# Editing a minibinder against RNA pyrophosphohydrolase

The binder covers a surface of an alphaproteobacterial RNA pyrophosphohydrolase that runs from an arginine-bearing helix, across an exposed strand, to the C-terminal helix and tail. Leucines and aromatic side chains offer nonpolar footing, with charged residues at either end.

Target sequence: MEPLNNDMSSIPDRDALPYRDCVGIAVFNRDGNVFIGRRKGSDDPERSADFDAPWQMPQGGIDKGEDPLRAALRELYEETNITAVSLLAEAPEWIYYDLPEDMLGKALKGKYRGQRQRWFAFAFTGDDSEIDVEAPGGGKFHAEFEAWRWERLSRTPGLIVPFKREAYEKVVEAFIDIPQRFTHV

Starting binder: QRRALFTLEMAKSQVRGAMKFGRLEYEAAKRSGLDNLDAIVAEMERNIAEIMRLFKEENPKLLPKLVAVLN

Predicted starting complex, target first:
């Protein structure tokens, strides 16, 4: 008798796994458009065979004991080379996404059911020449993105991998008034 | 172990950016006759205070140089 638990214990129970604490970053340029980057395709564990538009806003883990705003500034710099920003807002609540069942035990080092994210909106106050996704930090950091562009915030849920779409809709809702702030300045 | 992310020049840039954006929003609202001028100033001040709090935690001895940007 092989206990059913041995065979089933190789399949993670979603309810037994925690969420990974993360930040997400919405950087708005003078036109009120957000920065998005295209994830490098061959190395992206979240890429699905059914979806070929992996554009996302910058995001990353909060280190143990790290202030969430510091984490947002750090991840932004590490992924895009951007430092010239000014804080506009923080979303009022954690925004969650769950991994699909076929990714449990594989993505996020197998340790998490998904992520919960503190979202920050920044105004970009620099020049587009500051942006460097190929060699961020003068080449100190591994490239996360292979391309970038400015995009309308409202379009980003249709560009992210499908299992994050609902979370991105909540980001759009949280920052819905921010793009119009750029039409008045 | 964290890297020193938040240099004095980066923090000055963030404070100046927050002040510039807040000023532009304030003047646009004033031109339009809107009644949210106090809320715009309060939001700008909250954002600057967050930048100052974070910088103080990493660079307490340099804080007076950052505060000077407000003058």
């Amino acid at each position: 008798m092989e206990p059913l638990n041995n065979d089933m214990s190789s399949i993670p129970d979603r309810d037994a796994l925690p969420y990974r604490d993360c930040v997400g970053i919405a950087v708005f340029n003078r036109d009120g458009n957000v920065f998005i980057g295209r994830r490098k395709g061959s190395d992206d564990p979240e890429r699905s065979a059914d979806f070929d538009a992996p554009w996302q806003m910058p995001q990353g883990g909060i280190d143990k004991g790290e202030d969430p705003l510091r984490a947002a500034l750090r991840e932004l710099y590490e992924e895009t080379n951007i430092t010239a920003v000014s804080l506009l807002a923080e979303a009022p609540e954690w925004i969650y996404y769950d991994l699909p069942e076929d990714m449990l035990g594989k993505a996020l080092k197998g340790k998490y059911r998904g992520q919960r994210q503190r979202w920050f909106a920044f105004a970009f106050t620099g020049d587009d020449s500051e942006i460097d996704v190929e060699a961020p930090g003068g080449g100190k950091f591994h490239a996360e993105f292979e391309a970038w562009r400015w995009e309308r915030l409202s379009r980003t849920p249709g560009l992210i991998v499908p299992f994050k779409r609902e979370a991105y809709e909540k980001v759009v809702e949280a920052f819905i008034d921010i793009p119009q702030r750029f039409t008045h300045v | 172990q964290r890297r020193a992310l938040f240099t004095l020049e980066m923090a000055k840039s963030q404070v100046r950016g927050a002040m510039k954006f807040g000023r532009l929003e304030y003047e646009a609202a004033k031109r339009s006759g809107l009644d949210n001028l106090d809320a715009i100033v309060a939001e700008m001040e909250r954002n600057i205070a967050e930048i100052m709090r974070l910088f103080k935690e990493e660079n307490p001895k340099l804080l007076p140089k950052l505060v000077a940007v407000l003058n």

The binder's N-terminal loop lies against target Arg70, Leu73, Arg74 and Tyr77. Its first helix sets Phe21 on target Leu88, while its second hydrogen-bonds to the strand and forms salt bridges with target Asp67, Arg70 and Arg181. All structures and shifts in binding described here are computed, and none has been checked by experiment. Each variant is compared with the parent sequence, the best design up to that point.

## E25D and R31K

This pair is expected to reduce affinity sharply. Binder Glu25 forms a salt bridge with target Arg181, whereas binder Arg31 only grazes target His184. The shorter aspartate may fall short of its partner, but the variant has no reliable pose in which to check.

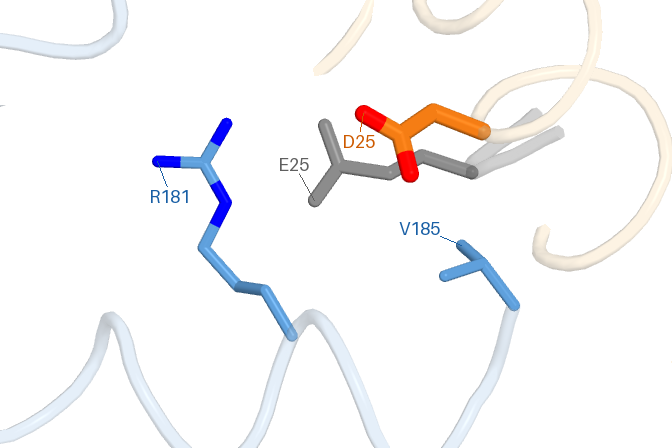
E25D overlaid on the parent pose near target Arg181 and Val185, with the old side chain gray, the new one orange and target residues blue. Dashes in these pictures mark polar contacts in a single prediction; the text follows the consensus of the predictions, so the two can differ.

## R2Y and M10Y

The double tyrosine variant underperforms badly in silico. In the parent sequence, Arg2 rests on target Arg70 despite their like charges, and Met10 lies on target Thr83. Removing that repulsion looks reasonable, but the variant cannot be placed with confidence, leaving it unclear which ring is poorly accommodated.

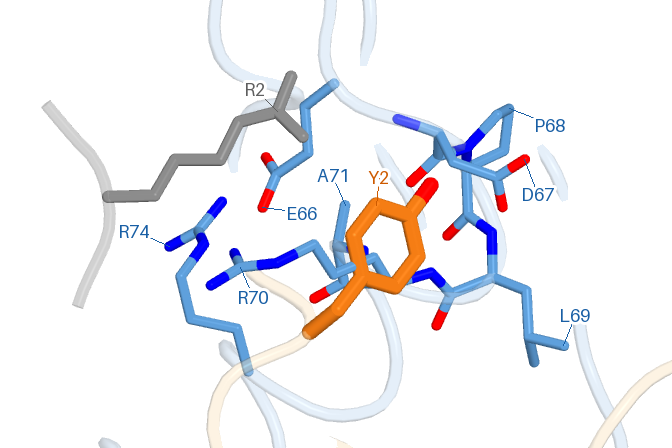
R2Y overlaid on the parent pose near target Asp67, Arg70 and Arg74.

## R2F and M10T

These edits are expected to enhance affinity greatly, and both enter the parent sequence. Binder Phe2 lies against target Arg70, Leu73 and Arg74, while Thr10 makes no lasting contact. The binder shifts, bringing its Phe21 onto target Ala123 and Thr125. Trading charge repulsion for nonpolar packing plausibly helps, though neither edit is tested alone.

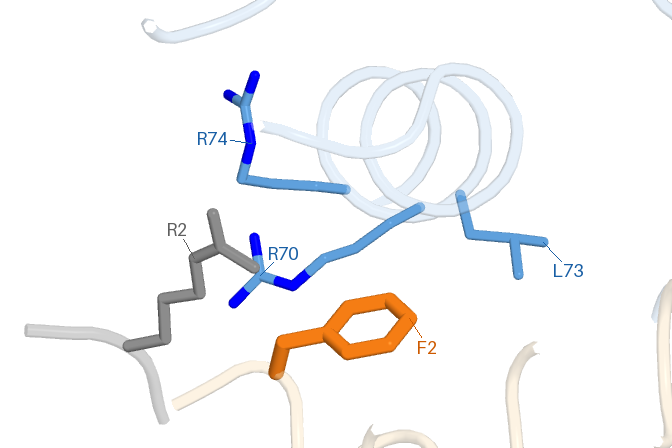
R2F beside target Arg70, Leu73 and Arg74, with the parent overlaid on the variant's pose.

## F6Y and G17A

In silico, this variant underperforms by a wide margin. Binder Phe6 has no stable partner in the parent sequence, and Gly17 only brushes target Ser86. No dependable pose emerges, and those sparse contacts do not explain the loss.

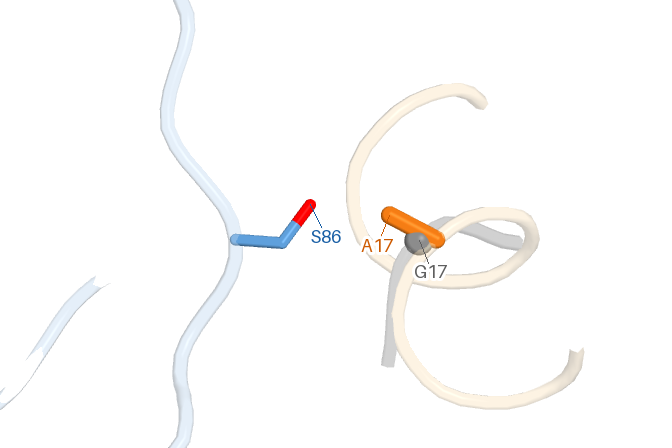
G17A overlaid on the parent pose beside target Ser86.

## F21E and E25G

A large reduction in affinity is expected here. Binder Phe21 covers target Ser86, Leu88, Ala123 and Thr125; glutamate keeps part of that patch and pairs with target Arg30. Glycine at binder position 25 gives up the salt bridge to target Arg181 and may loosen the helix. The new charge pair apparently cannot repay these costs.

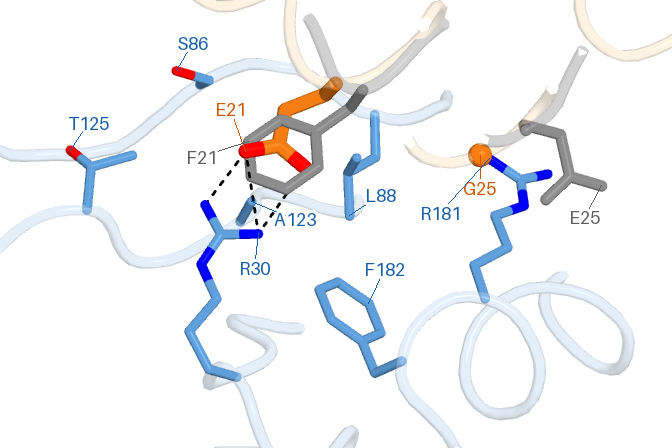
F21E and E25G with target Arg30, Leu88, Ala123 and Arg181.

## F2W and L54K

This combination strongly underperforms in silico. Binder Phe2 sits against the target helix, and Leu54 nestles among target Asp67, Leu69 and Arg70. The variant has no trustworthy pose, but tryptophan may be too bulky, and lysine would bring positive charge close to target Arg70.

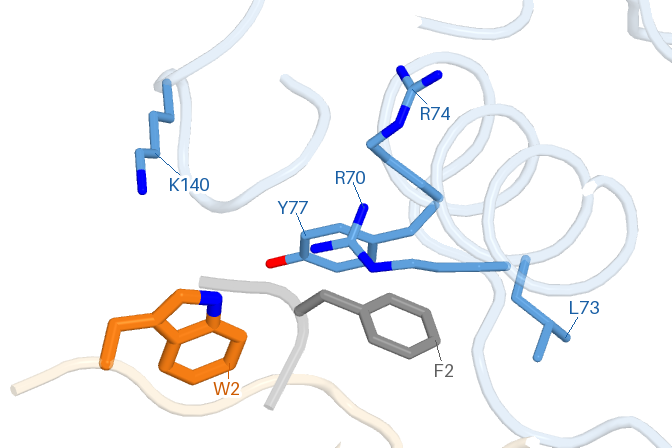
F2W overlaid on the parent pose near target Arg70, Leu73, Arg74 and Tyr77.

## L5W and A18V

Together these are expected to reduce affinity substantially. Binder Leu5 touches target Tyr77, and tryptophan extends that contact to Leu73, Arg74 and Thr83. Binder Val18 meets target Ser86 more fully than alanine does. However, binder Phe2 loses target Leu73, so the two rings may compete for the same surface.

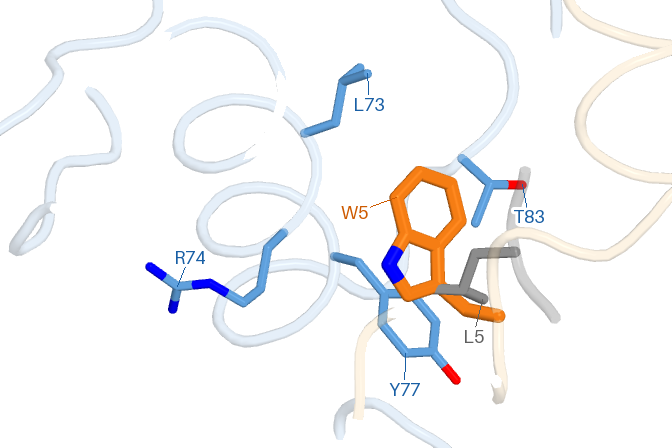
L5W with target Leu73, Arg74, Tyr77 and Thr83.

## F21V and N47S

The variant underperforms the parent sequence in silico. Binder Val21 scarcely reaches the patch that phenylalanine covers. Binder Ser47 keeps asparagine's hydrogen bond to the target backbone at Leu87 but loses the one at Leu88, and the pose shifts. Shortening both side chains probably loosens the fit along the strand.

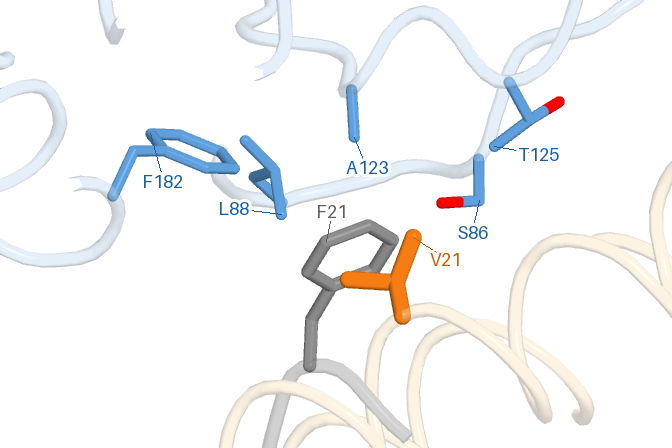
F21V with target Ser86, Leu88, Ala123 and Thr125.

## F2R and E50I

Affinity is expected to fall steeply with this pair. Binder Arg2 again faces the like charge of target Arg70, and the ring's packing is gone. Binder position 50 only skims target Leu69 and Leu87 with either side chain, making position 2 the likelier cause.

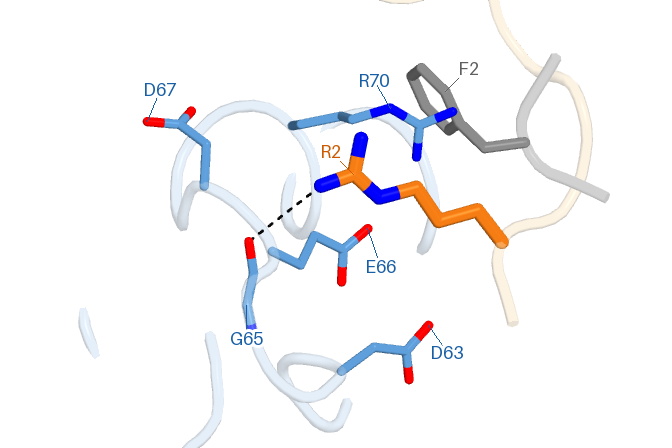
F2R near target Asp63, Asp67 and Arg70, with the parent overlaid on the variant's pose.

## G17T and F21S

This variant underperforms severely in silico. The binder adopts a different pose, with its Thr17 hydrogen-bonded to target Glu169 and its Ser21 on target Ser154. A branched residue close to the strand, combined with loss of the ring, may make the original site unfavorable.

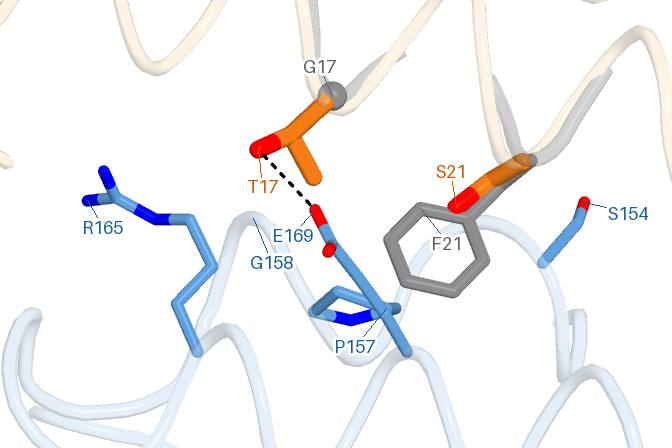
G17T and F21S near target Ser154, Pro157 and Glu169, with the parent overlaid on the variant's pose.

## G17T and F21L

These edits are also expected to reduce affinity greatly. Binder Thr17 again finds target Glu169, and Leu21 settles around target Pro157 and Val172. Keeping position 21 hydrophobic does not prevent relocation, which casts suspicion on the shared threonine, although both variants also lack the ring.

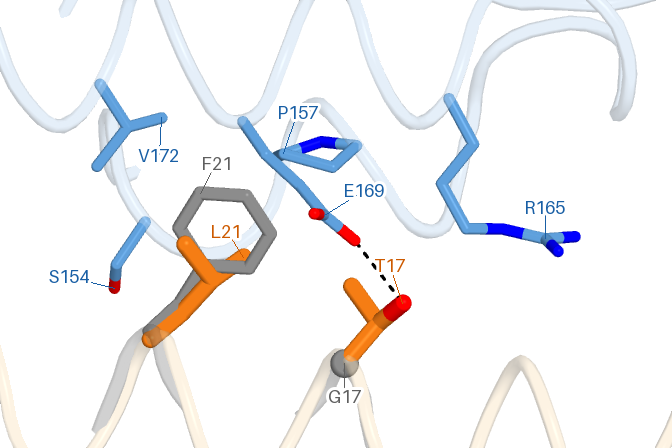
G17T and F21L near target Pro157, Glu169 and Val172, with the parent overlaid on the variant's pose.

## S32N and E50I

The pair underperforms in silico. Binder Asn32 gains a glancing contact with target His184, and Ile50 remains as peripheral as glutamate. The pose shifts, separating binder Phe2 from target Leu73 and binder Phe21 from target Thr125, but the edited residues' own contacts offer no clear explanation.

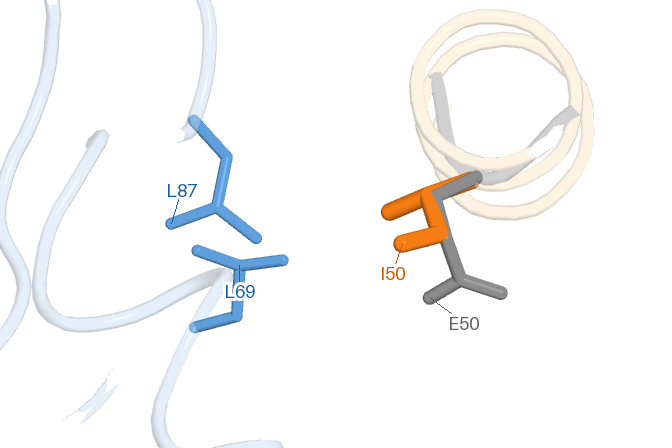
E50I near target Leu69 and Leu87, with the parent overlaid on the variant's pose.

## L5P and F6Y

This variant outperforms in silico and becomes the parent sequence. Binder Pro5 gives up leucine's contact with target Tyr77, while Tyr6, unlike the phenylalanine it replaces, leans on target Arg70. As the pose shifts, binder Phe2 moves to target Phe141 and binder Arg3 forms a salt bridge with target Asp63. Since F6Y fares poorly alongside G17A, proline may be shaping the loop so that tyrosine becomes useful.

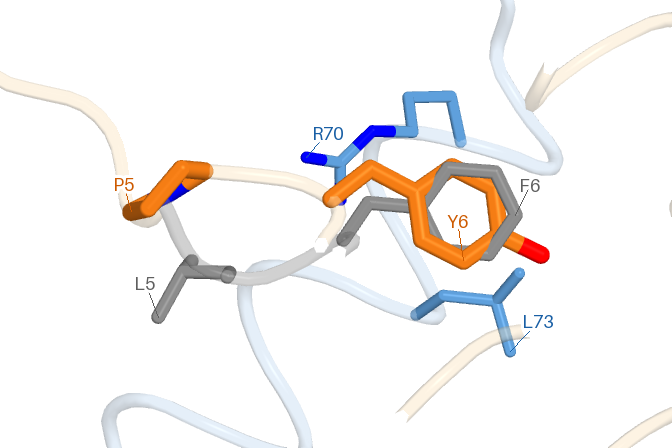
L5P and F6Y near target Arg70 and Leu73, with the parent overlaid on the variant's pose.

## T10M and G17A

These edits are expected to enhance affinity, and both are carried forward. Binder Thr10 by now touches target Thr83, and methionine reaches Tyr77 as well. Binder Ala17 fits against target Ala84, Val85 and Thr125, where glycine makes little contact, and binder Ser13 gains hydrogen bonds to target Thr83 and the Ala84 backbone. Alanine's earlier poor showing suggests that its value depends on the loop or on Met10.

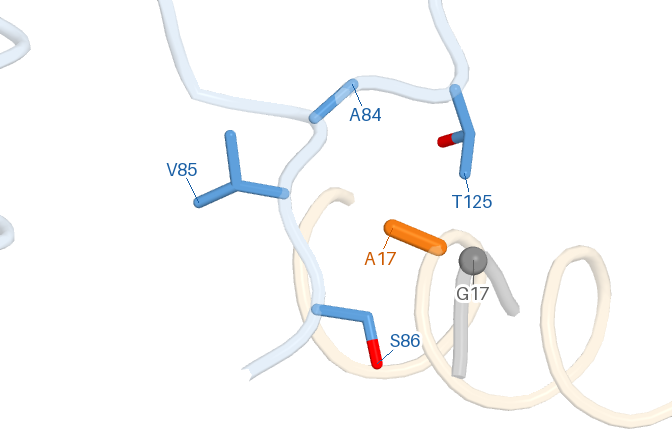
G17A with target Ala84, Val85, Ser86 and Thr125.

## F2H and F21V

Predicted affinity is essentially unchanged, and the parent sequence stays. Binder His2 loses phenylalanine's contacts with target Lys140 and Phe141. Binder Val21 touches target Ser86 in place of Leu88, Ala123 and Phe182. The contacts do not explain this tolerance, though the closer fit around binder Ala17 might lessen reliance on the rings.

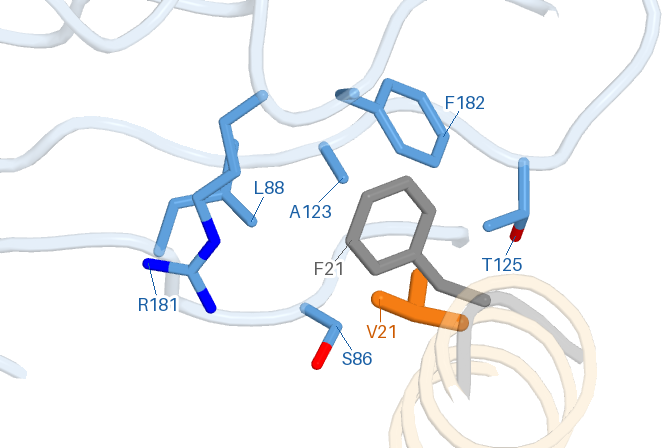
F21V with target Ser86, Leu88, Ala123 and Phe182.

## R2F, L5P, F6Y and G17A together

The best design carries these edits, with Met10 restored, and far outperforms the starting binder in silico.

Final binder: QFRAPYTLEMAKSQVRAAMKFGRLEYEAAKRSGLDNLDAIVAEMERNIAEIMRLFKEENPKLLPKLVAVLN

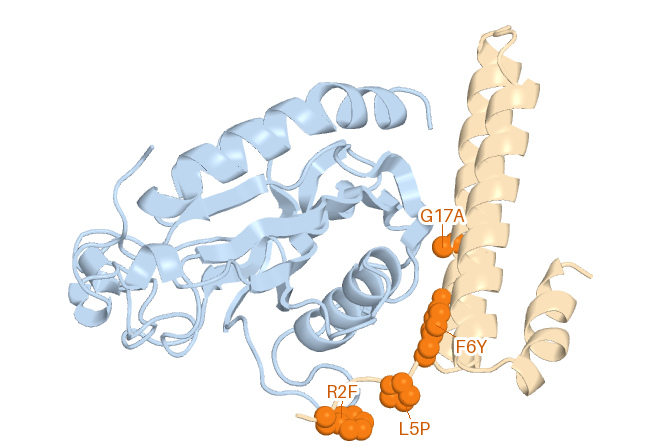
The whole complex, with the target pale blue, the binder pale orange and side chains that differ from the start as orange spheres.

The predictions favor a binder loop with Phe2 against target Phe141, and Pro5 paired with a Tyr6 that rests on target Arg70. On the first helix, they favor a long nonpolar Met10 over target Tyr77 together with a small Ala17 against the strand. Binder Phe21 suits the patch around target Leu88, although valine is tolerated alongside His2 in the final background. Because the edits come in pairs, these preferences belong to combinations.

The best model also retains binder Asn47 on the target's strand backbone and a hydrophobic Leu54 against target Leu69. Salt bridges flank them: binder Glu25 and Glu43 to target Arg181, binder Arg53 to target Asp67, and binder Glu58 to target Arg70. The predictions disfavor combinations that put positive charge at binder position 2 or 54, tryptophan in the loop, threonine at 17, a polar residue at 21, isoleucine at 50, or shorter side chains at 25 and 47.